# Designing a minibinder against ribosomal protein bS6

The surface this helical minibinder covers is a stretch of β-sheet and an adjoining loop on the cyanobacterial small ribosomal subunit protein bS6. Methionine, isoleucine and tyrosine side chains offer places to pack, with charged residues among them. All structures and outcomes here come from computer predictions of the interface, not from measurements.

Target sequence: MTVKRLYETMYILRPDLPDQEADAAIAKYQDFLVQQEAEEITIQHRGRRRLAYDIKGHREGIYIQLNYSAIPTTIEALERSMRLADDVIRYMTIKLEPEAVEESAEDIPDAEAPIEEVDTVVE

Starting binder: RSEFERLFEGSEGLTPEERRRFGKFLQFMPAEDMQREVRSVAGDDRLVDRVRRLARELFAEQGGDDDDLDKFLAWFERVVNQ

Predicted starting complex, target first:
Amino acid sequence: MTVKRLYETMYILRPDLPDQEADAAIAKYQDFLVQQEAEEITIQHRGRRRLAYDIKGHREGIYIQLNYSAIPTTIEALERSMRLADDVIRYMTIKLEPEAVEESAEDIPDAEAPIEEVDTVVE
Amino acid sequence: RSEFERLFEGSEGLTPEERRRFGKFLQFMPAEDMQREVRSVAGDDRLVDRVRRLARELFAEQGGDDDDLDKFLAWFERVVNQ
Repeated sequence: MTVKRLYETMYILRPDLPDQEADAAIAKYQDFLVQQEAEEITIQHRGRRRLAYDIKGHREGIYIQLNYSAIPTTIEALERSMRLADDVIRYMTIKLEPEAVEESAEDIPDAEAPIEEVDTVVE
Repeated sequence: RSEFERLFEGSEGLTPEERRRFGKFLQFMPAEDMQREVRSVAGDDRLVDRVRRLARELFAEQGGDDDDLDKFLAWFERVVNQ
């Protein structure tokens, strides 16, 4: 019933995680999205990168990007999971707006061919 | 390709989506990517001033920590003045 929308969540893992623990964390958040019925899930490992400024005492972090389709409660649950986790030092989700483009393109024949033209002609 | 270049192609007033993306960039991008962007505008005082104003606005709008804003601005000034 609720319309799913496209989101992008970027999160940063602590740089001191062994590779296996980092992989497990990535799998954990992917599985979380699956359990919350998110769709079209993609994951990009953006690598270990130096931070522009310290975050929670770290000068670098492991960047992971998630792209997915979900309802807003899914984002809330994902972010709560990340906020409570000890392995994530920062996260941020943005809504991607393809429906704004679809809304403009799909529903505004008013600009070109309003139905009222037919009514006028009948008269 | 550059987020700062996109900002200045729009001249005035970013769309809400552009503001969210730019705020994400300012709060989240790795140092090397952010440094490249900052250096692309460092020679133009008007653009540098624009970035300062947007950073203050966007950290406030998007729930950024004031400490993180201060750290970003200190880093930003250092890169601009190199």

Every edit is to the binder, and each step is made on the running best, initially the starting design.

## The target's loop and neighbouring strands

Step 1 is A31S, in helix 3. The alanine rests against target R50, L51 and A52 and shares a backbone hydrogen bond with R50. The predicted affinity with A31S trails that of the running best. No reliable binding arrangement emerges, but a hydroxyl may be costly to bury so near paired backbones.

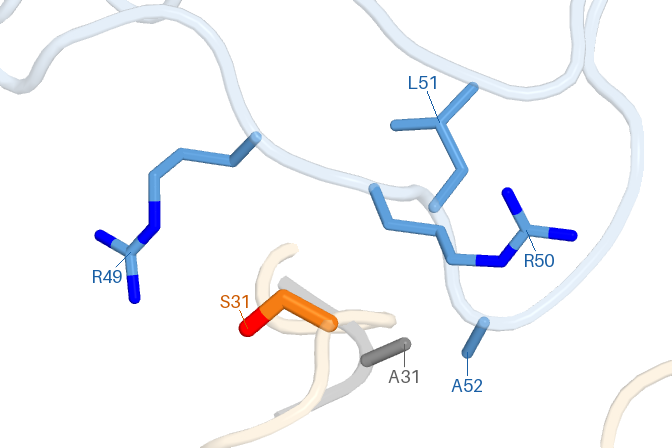
A31S overlaid on the earlier pose, with the old side chain gray, the new one orange, and target R49, R50, L51 and A52 blue. In every panel, a dashed line is a polar contact in that particular model; the description keeps to bonds found in a majority of the models.

Step 2 combines M34Q in helix 3 with K71Y in helix 5. The methionine touches target A52, and the lysine lies against target Y53. The expected effect is that binding gets much weaker. The binder's placement becomes uncertain; lost packing on the loop is plausible, and either edit could be responsible.

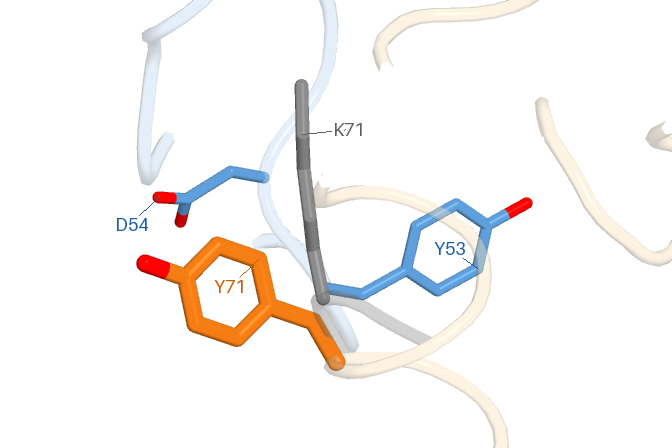
K71Y beside target Y53 and D54.

Step 3 pairs P30V with D68M. The proline, in the loop before helix 3, contacts target R49 and Y63, while the helix 5 aspartate touches target Y53 and forms a salt bridge with R90. Computed against the running best, the outcome is negative for binding. The new contacts are unresolved. Methionine cannot keep the salt bridge, though the valine may contribute too.

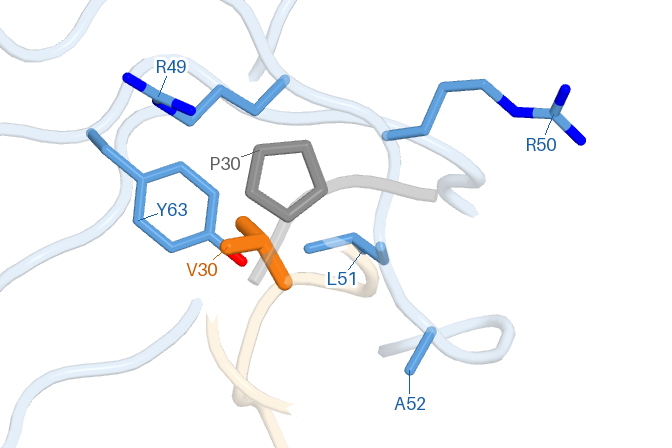
P30V near target R49, A52 and Y63.

Step 4 makes K71L and F72W, at neighbours that both lean on target Y53. The modelled affinity falls short of the running best's, with no dependable pose. Either the lost charge or the larger ring might disturb the fit around that tyrosine.

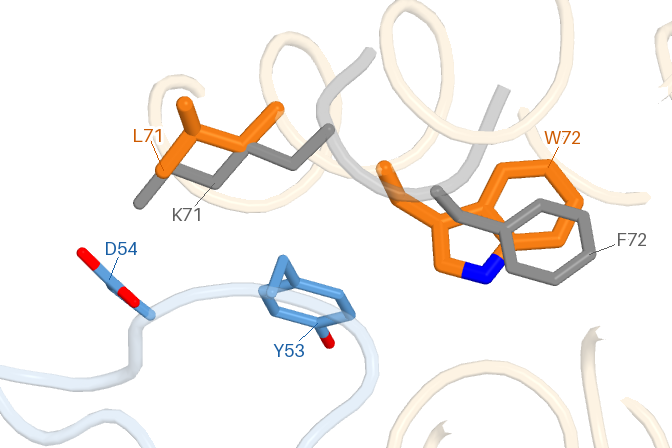
K71L and F72W with target Y53 and D54.

Step 5 brings Q27M and D33N. The helix 2 glutamine touches target M92 and makes backbone hydrogen bonds with Y53 and R90; the helix 3 aspartate pairs with target R49. Binding is expected to get neither stronger nor weaker. In a shifted pose, M27 keeps the R90 bond and rests on that residue, while N33 has no lasting contact. Binder W75 gains a hydrogen bond to the target's A52 backbone, perhaps offsetting losses here and elsewhere. Neither edit is kept.

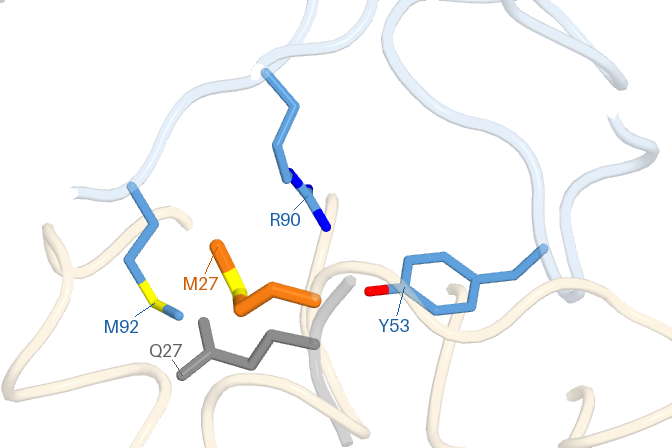
Q27M among target Y53, R90 and M92.

## Around target R49 and the sheet's face

Step 6 tries P30L with D33N, replacing residues that both contact target R49. Relative to the running best, the computed result is unfavourable for binding, and the pose is unclear. Since D33N was tolerated alongside Q27M, suspicion leans toward the leucine or the combination.

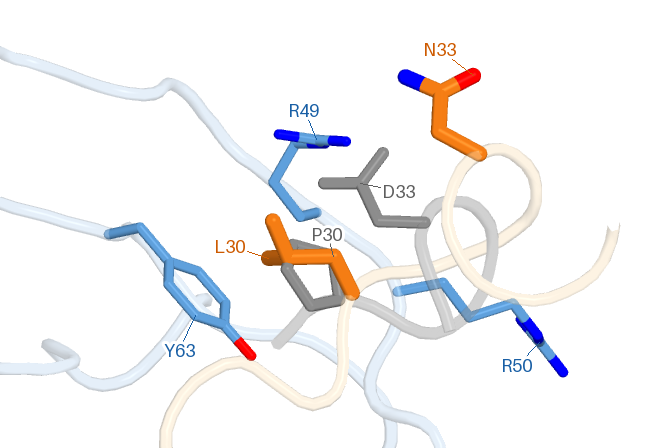
P30L and D33N overlaid on the earlier pose, near target R49, R50 and Y63.

Step 7, E32D, shortens a helix 3 residue that forms a salt bridge with target R49. The predicted affinity roughly equals that of the running best. Aspartate preserves the bridge, suggesting that the flexible arginine accommodates either length. The design keeps E32.

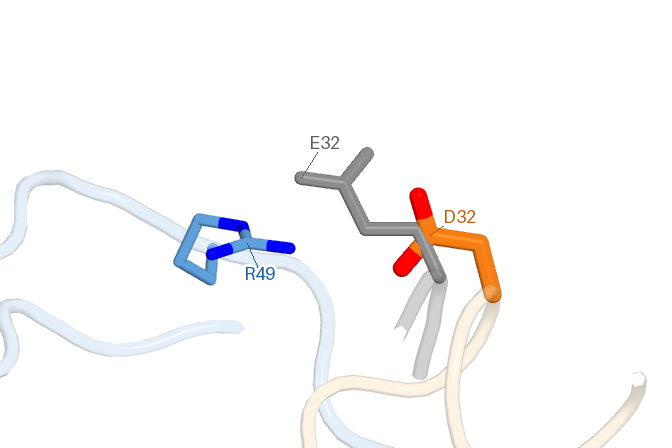
E32D next to target R49.

Step 8 is F28W. This helix 2 phenylalanine nestles among target M10, Y11, I12, Y63, R90, Y91 and M92, with a backbone hydrogen bond to Y63. The predicted effect is weaker binding. The variant cannot be placed reliably; tryptophan may be too bulky for this largely hydrophobic pocket.

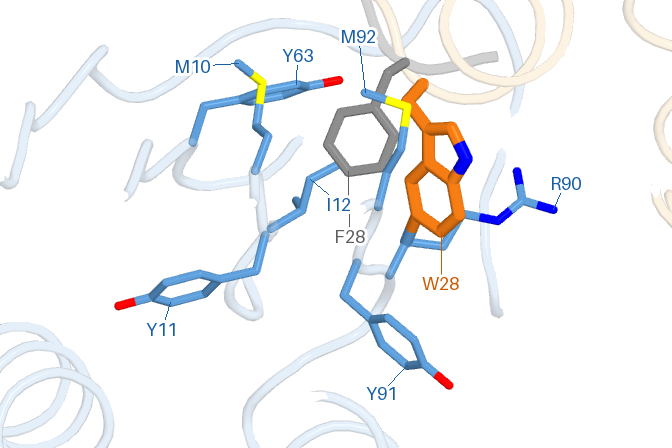
F28W amid target M10, I12, Y63, R90 and M92.

## Either side of target Y53

Step 9 joins R20Q with D68M. The helix 2 arginine has no persistent target contact, whereas the aspartate meets target Y53 and R90. Computed against the running best, binding comes out worse, with no trustworthy pose. Both variants carrying D68M lose ground, which points to the missing salt bridge without isolating it.

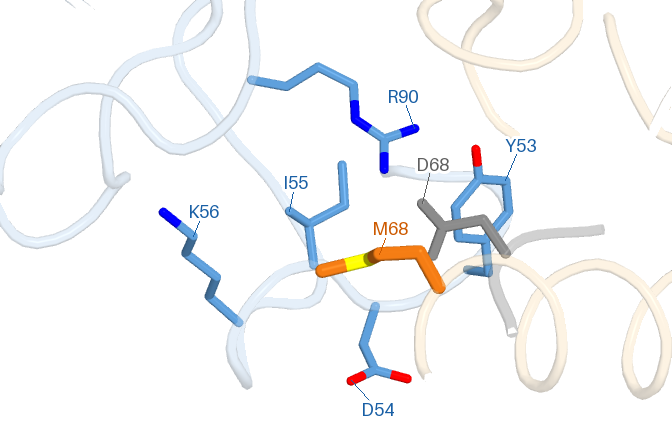
D68M near target Y53, D54 and R90.

Step 10, A31N, returns to the alanine whose backbone pairs with target R50. Its modelled affinity lags behind that of the running best. The new contacts are uncertain, but serine and asparagine together suggest that this spot prefers something small and nonpolar.

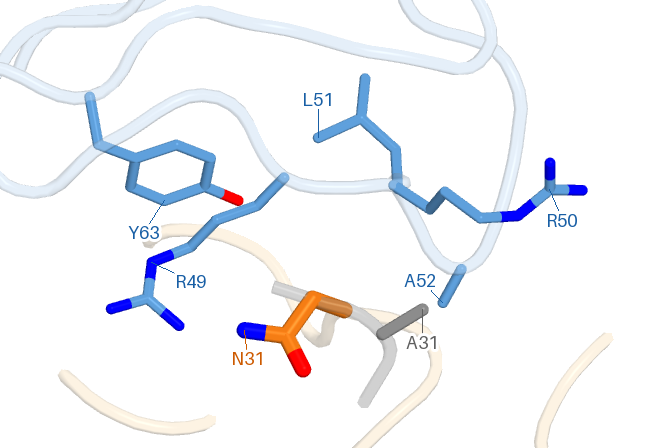
A31N alongside target R50, L51 and A52.

Step 11 is K71I alone, at the lysine lying against target Y53. The expected effect is far weaker binding, and no clear pose results. Variants with tyrosine, leucine or isoleucine here all fare poorly, so lysine's flexible reach, or its charge near target D54, probably matters.

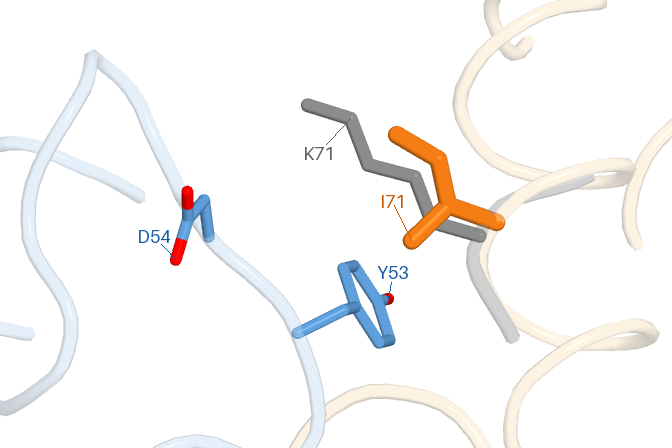
K71I overlaid on the earlier pose, by target Y53 and D54.

## Binder helix 2 and the turn into helix 3

Step 12 combines E17N with E32D. The first glutamate only grazes target E97, and the second pairs with target R49. Against the running best, the computed outcome is flat. N17 makes no lasting contact and D32 retains the salt bridge, so little seems to change at the interface. Neither edit carries forward.

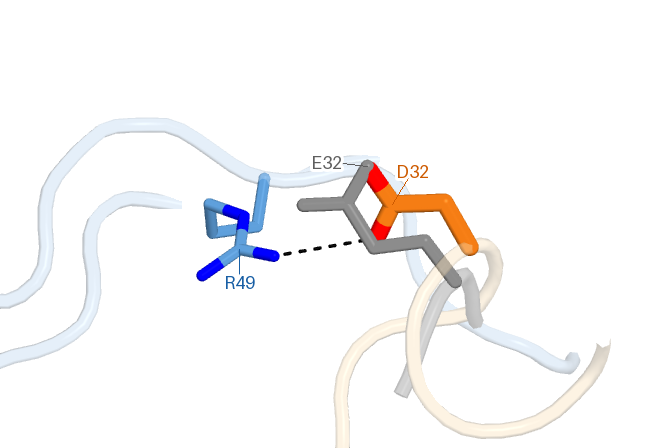
E32D with target R49.

Step 13 makes F28H and P30L, changing the phenylalanine in the sheet's pocket and the proline against target R49 and Y63. The predicted affinity about matches that of the running best. The pose, however, is different: H28 touches target M10 and keeps the backbone hydrogen bond to Y63, while L30 meets R49. The tie may reflect another way of docking, so it says little about histidine's fit in the original pocket. These edits are set aside.

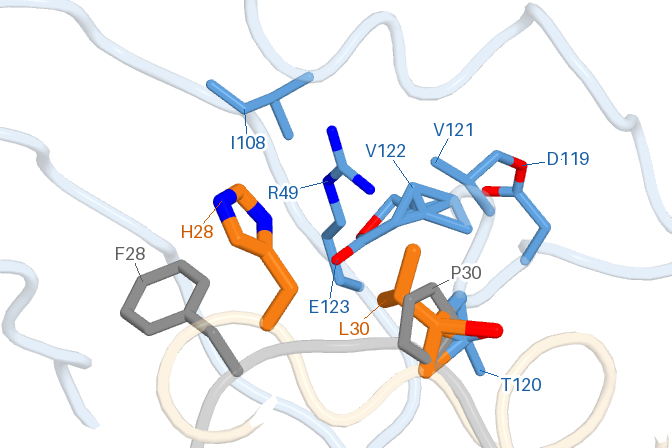
F28H and P30L, with the old binder overlaid on the new pose, and target R49, I108 and D119 through E123.

Step 14 is L26Y, at a leucine that just brushes target Y53. Binding is expected to stay about as strong. The pose shifts, Y26 makes a backbone hydrogen bond with Y53, and binder A31 loses its packing against target L51. Gain and loss may cancel, and L26 stays.

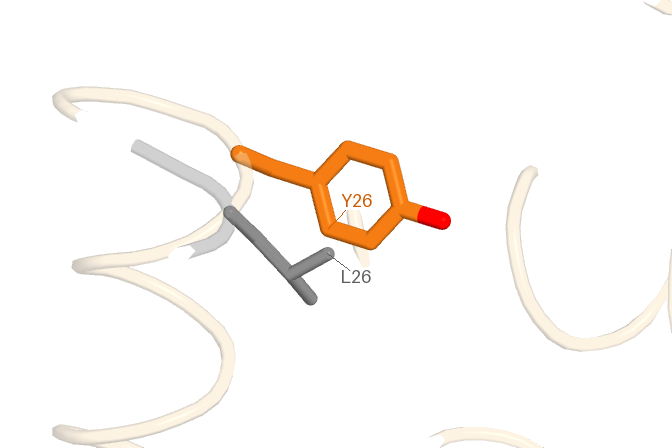
L26Y, with no target residue near enough to be drawn.

Step 15 pairs K24R with P30T. The lysine forms a salt bridge with target E8 and lies across M92 and I94; the proline contacts target R49 and Y63. Computed against the running best, the outcome is strongly positive for binding, and both edits carry forward.

R24 keeps the lysine's contacts and also reaches target M10, while T30 retains the proline's partners. Binder M29 now rests on target A52 and pairs with it backbone to backbone, and binder Q62 meets target M92. Meanwhile, binder A31 loses contact with target L51 and A52, and binder D33 loses its salt bridge. Arginine's broad tip may cover the sheet better, and threonine may let the binder's loop settle against A52, but neither edit can be credited separately.

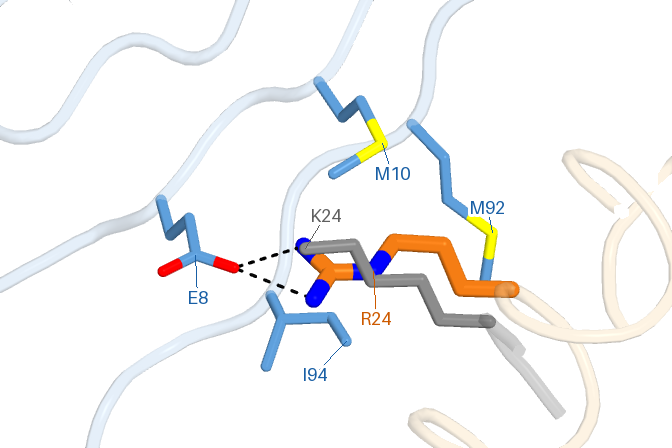
K24R with target E8, M10, M92 and I94.

Step 16 is R20K. In the new running best, this arginine lies on target M92 and I94 and hydrogen bonds to the T93 backbone. The modelled affinity with R20K is about level with the running best's. Lysine retains only the I94 contact, while binder D68 gains packing against target R90. The arginine's extra contacts may be worth little, or their loss may be compensated. R20 remains.

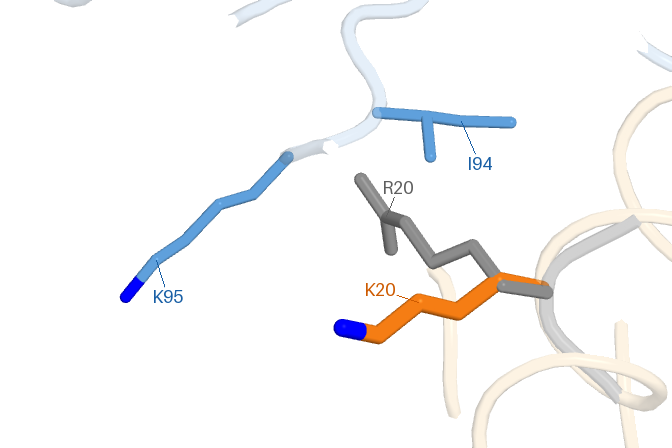
R20K, with the old binder overlaid on the new pose, near target I94 and K95.

Step 17 is G23F, at a helix 2 glycine with no regular target contact. The predicted effect is that binding gets much stronger, and the edit is kept. The new ring settles on target M92, although binder E17, Q62 and W75 lose their packing against target E97, M92 and A52, respectively. Aromatic rings pair well with methionine, which plausibly explains the gain, and replacing glycine may also steady the helix.

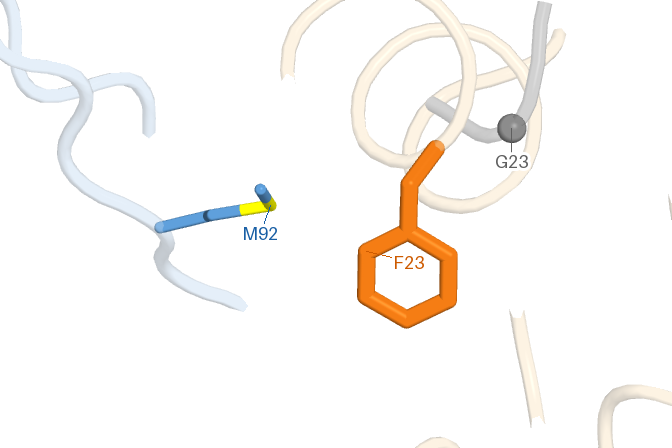
G23F beside target M92.

## What this surface wants from a binder

The overall best design carries G23F, K24R and P30T. It is predicted to bind far better than the start, with a confidently modelled interface.

Final binder: RSEFERLFEGSEGLTPEERRRFFRFLQFMTAEDMQREVRSVAGDDRLVDRVRRLARELFAEQGGDDDDLDKFLAWFERVVNQ

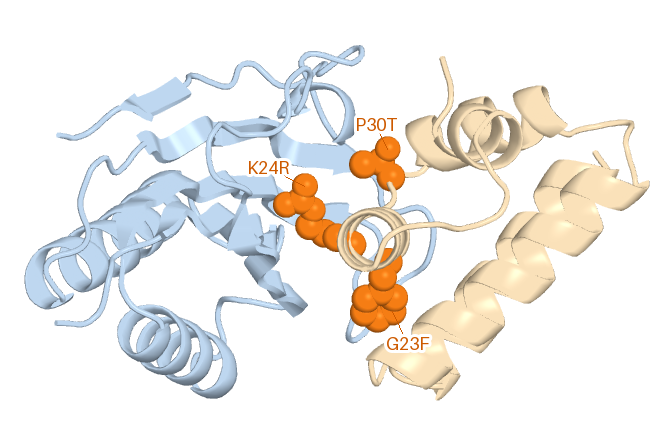
The final complex, with the target pale blue, the binder pale orange, and the side chains changed by G23F, K24R and P30T as orange spheres.

The predictions favor a helix that covers the target's hydrophobic sheet. Binder F28 fills the pocket around target M10, I12 and Y63, and an aromatic ring at binder position 23 covers target M92. A long, positive side chain at position 24 lies across the sheet and pairs with target E8.

Along target R50 to Y53, they favor backbone hydrogen bonds from binder L26, M29 and A31, with a small alanine at 31 and, at least in company with R24, threonine at 30. In helix 5, D68, K71, F72 and W75 surround target Y53, while D68 and K71 form salt bridges with target R90 and D54, respectively.

The predictions argue against tryptophan at binder position 28, larger polar residues at 31 and hydrophobic replacements for K71. Less certainly, they discourage removing the charge at 68. The binder's acids at 32 and 33 appear less important, as neither holds a steady target contact in the final complex.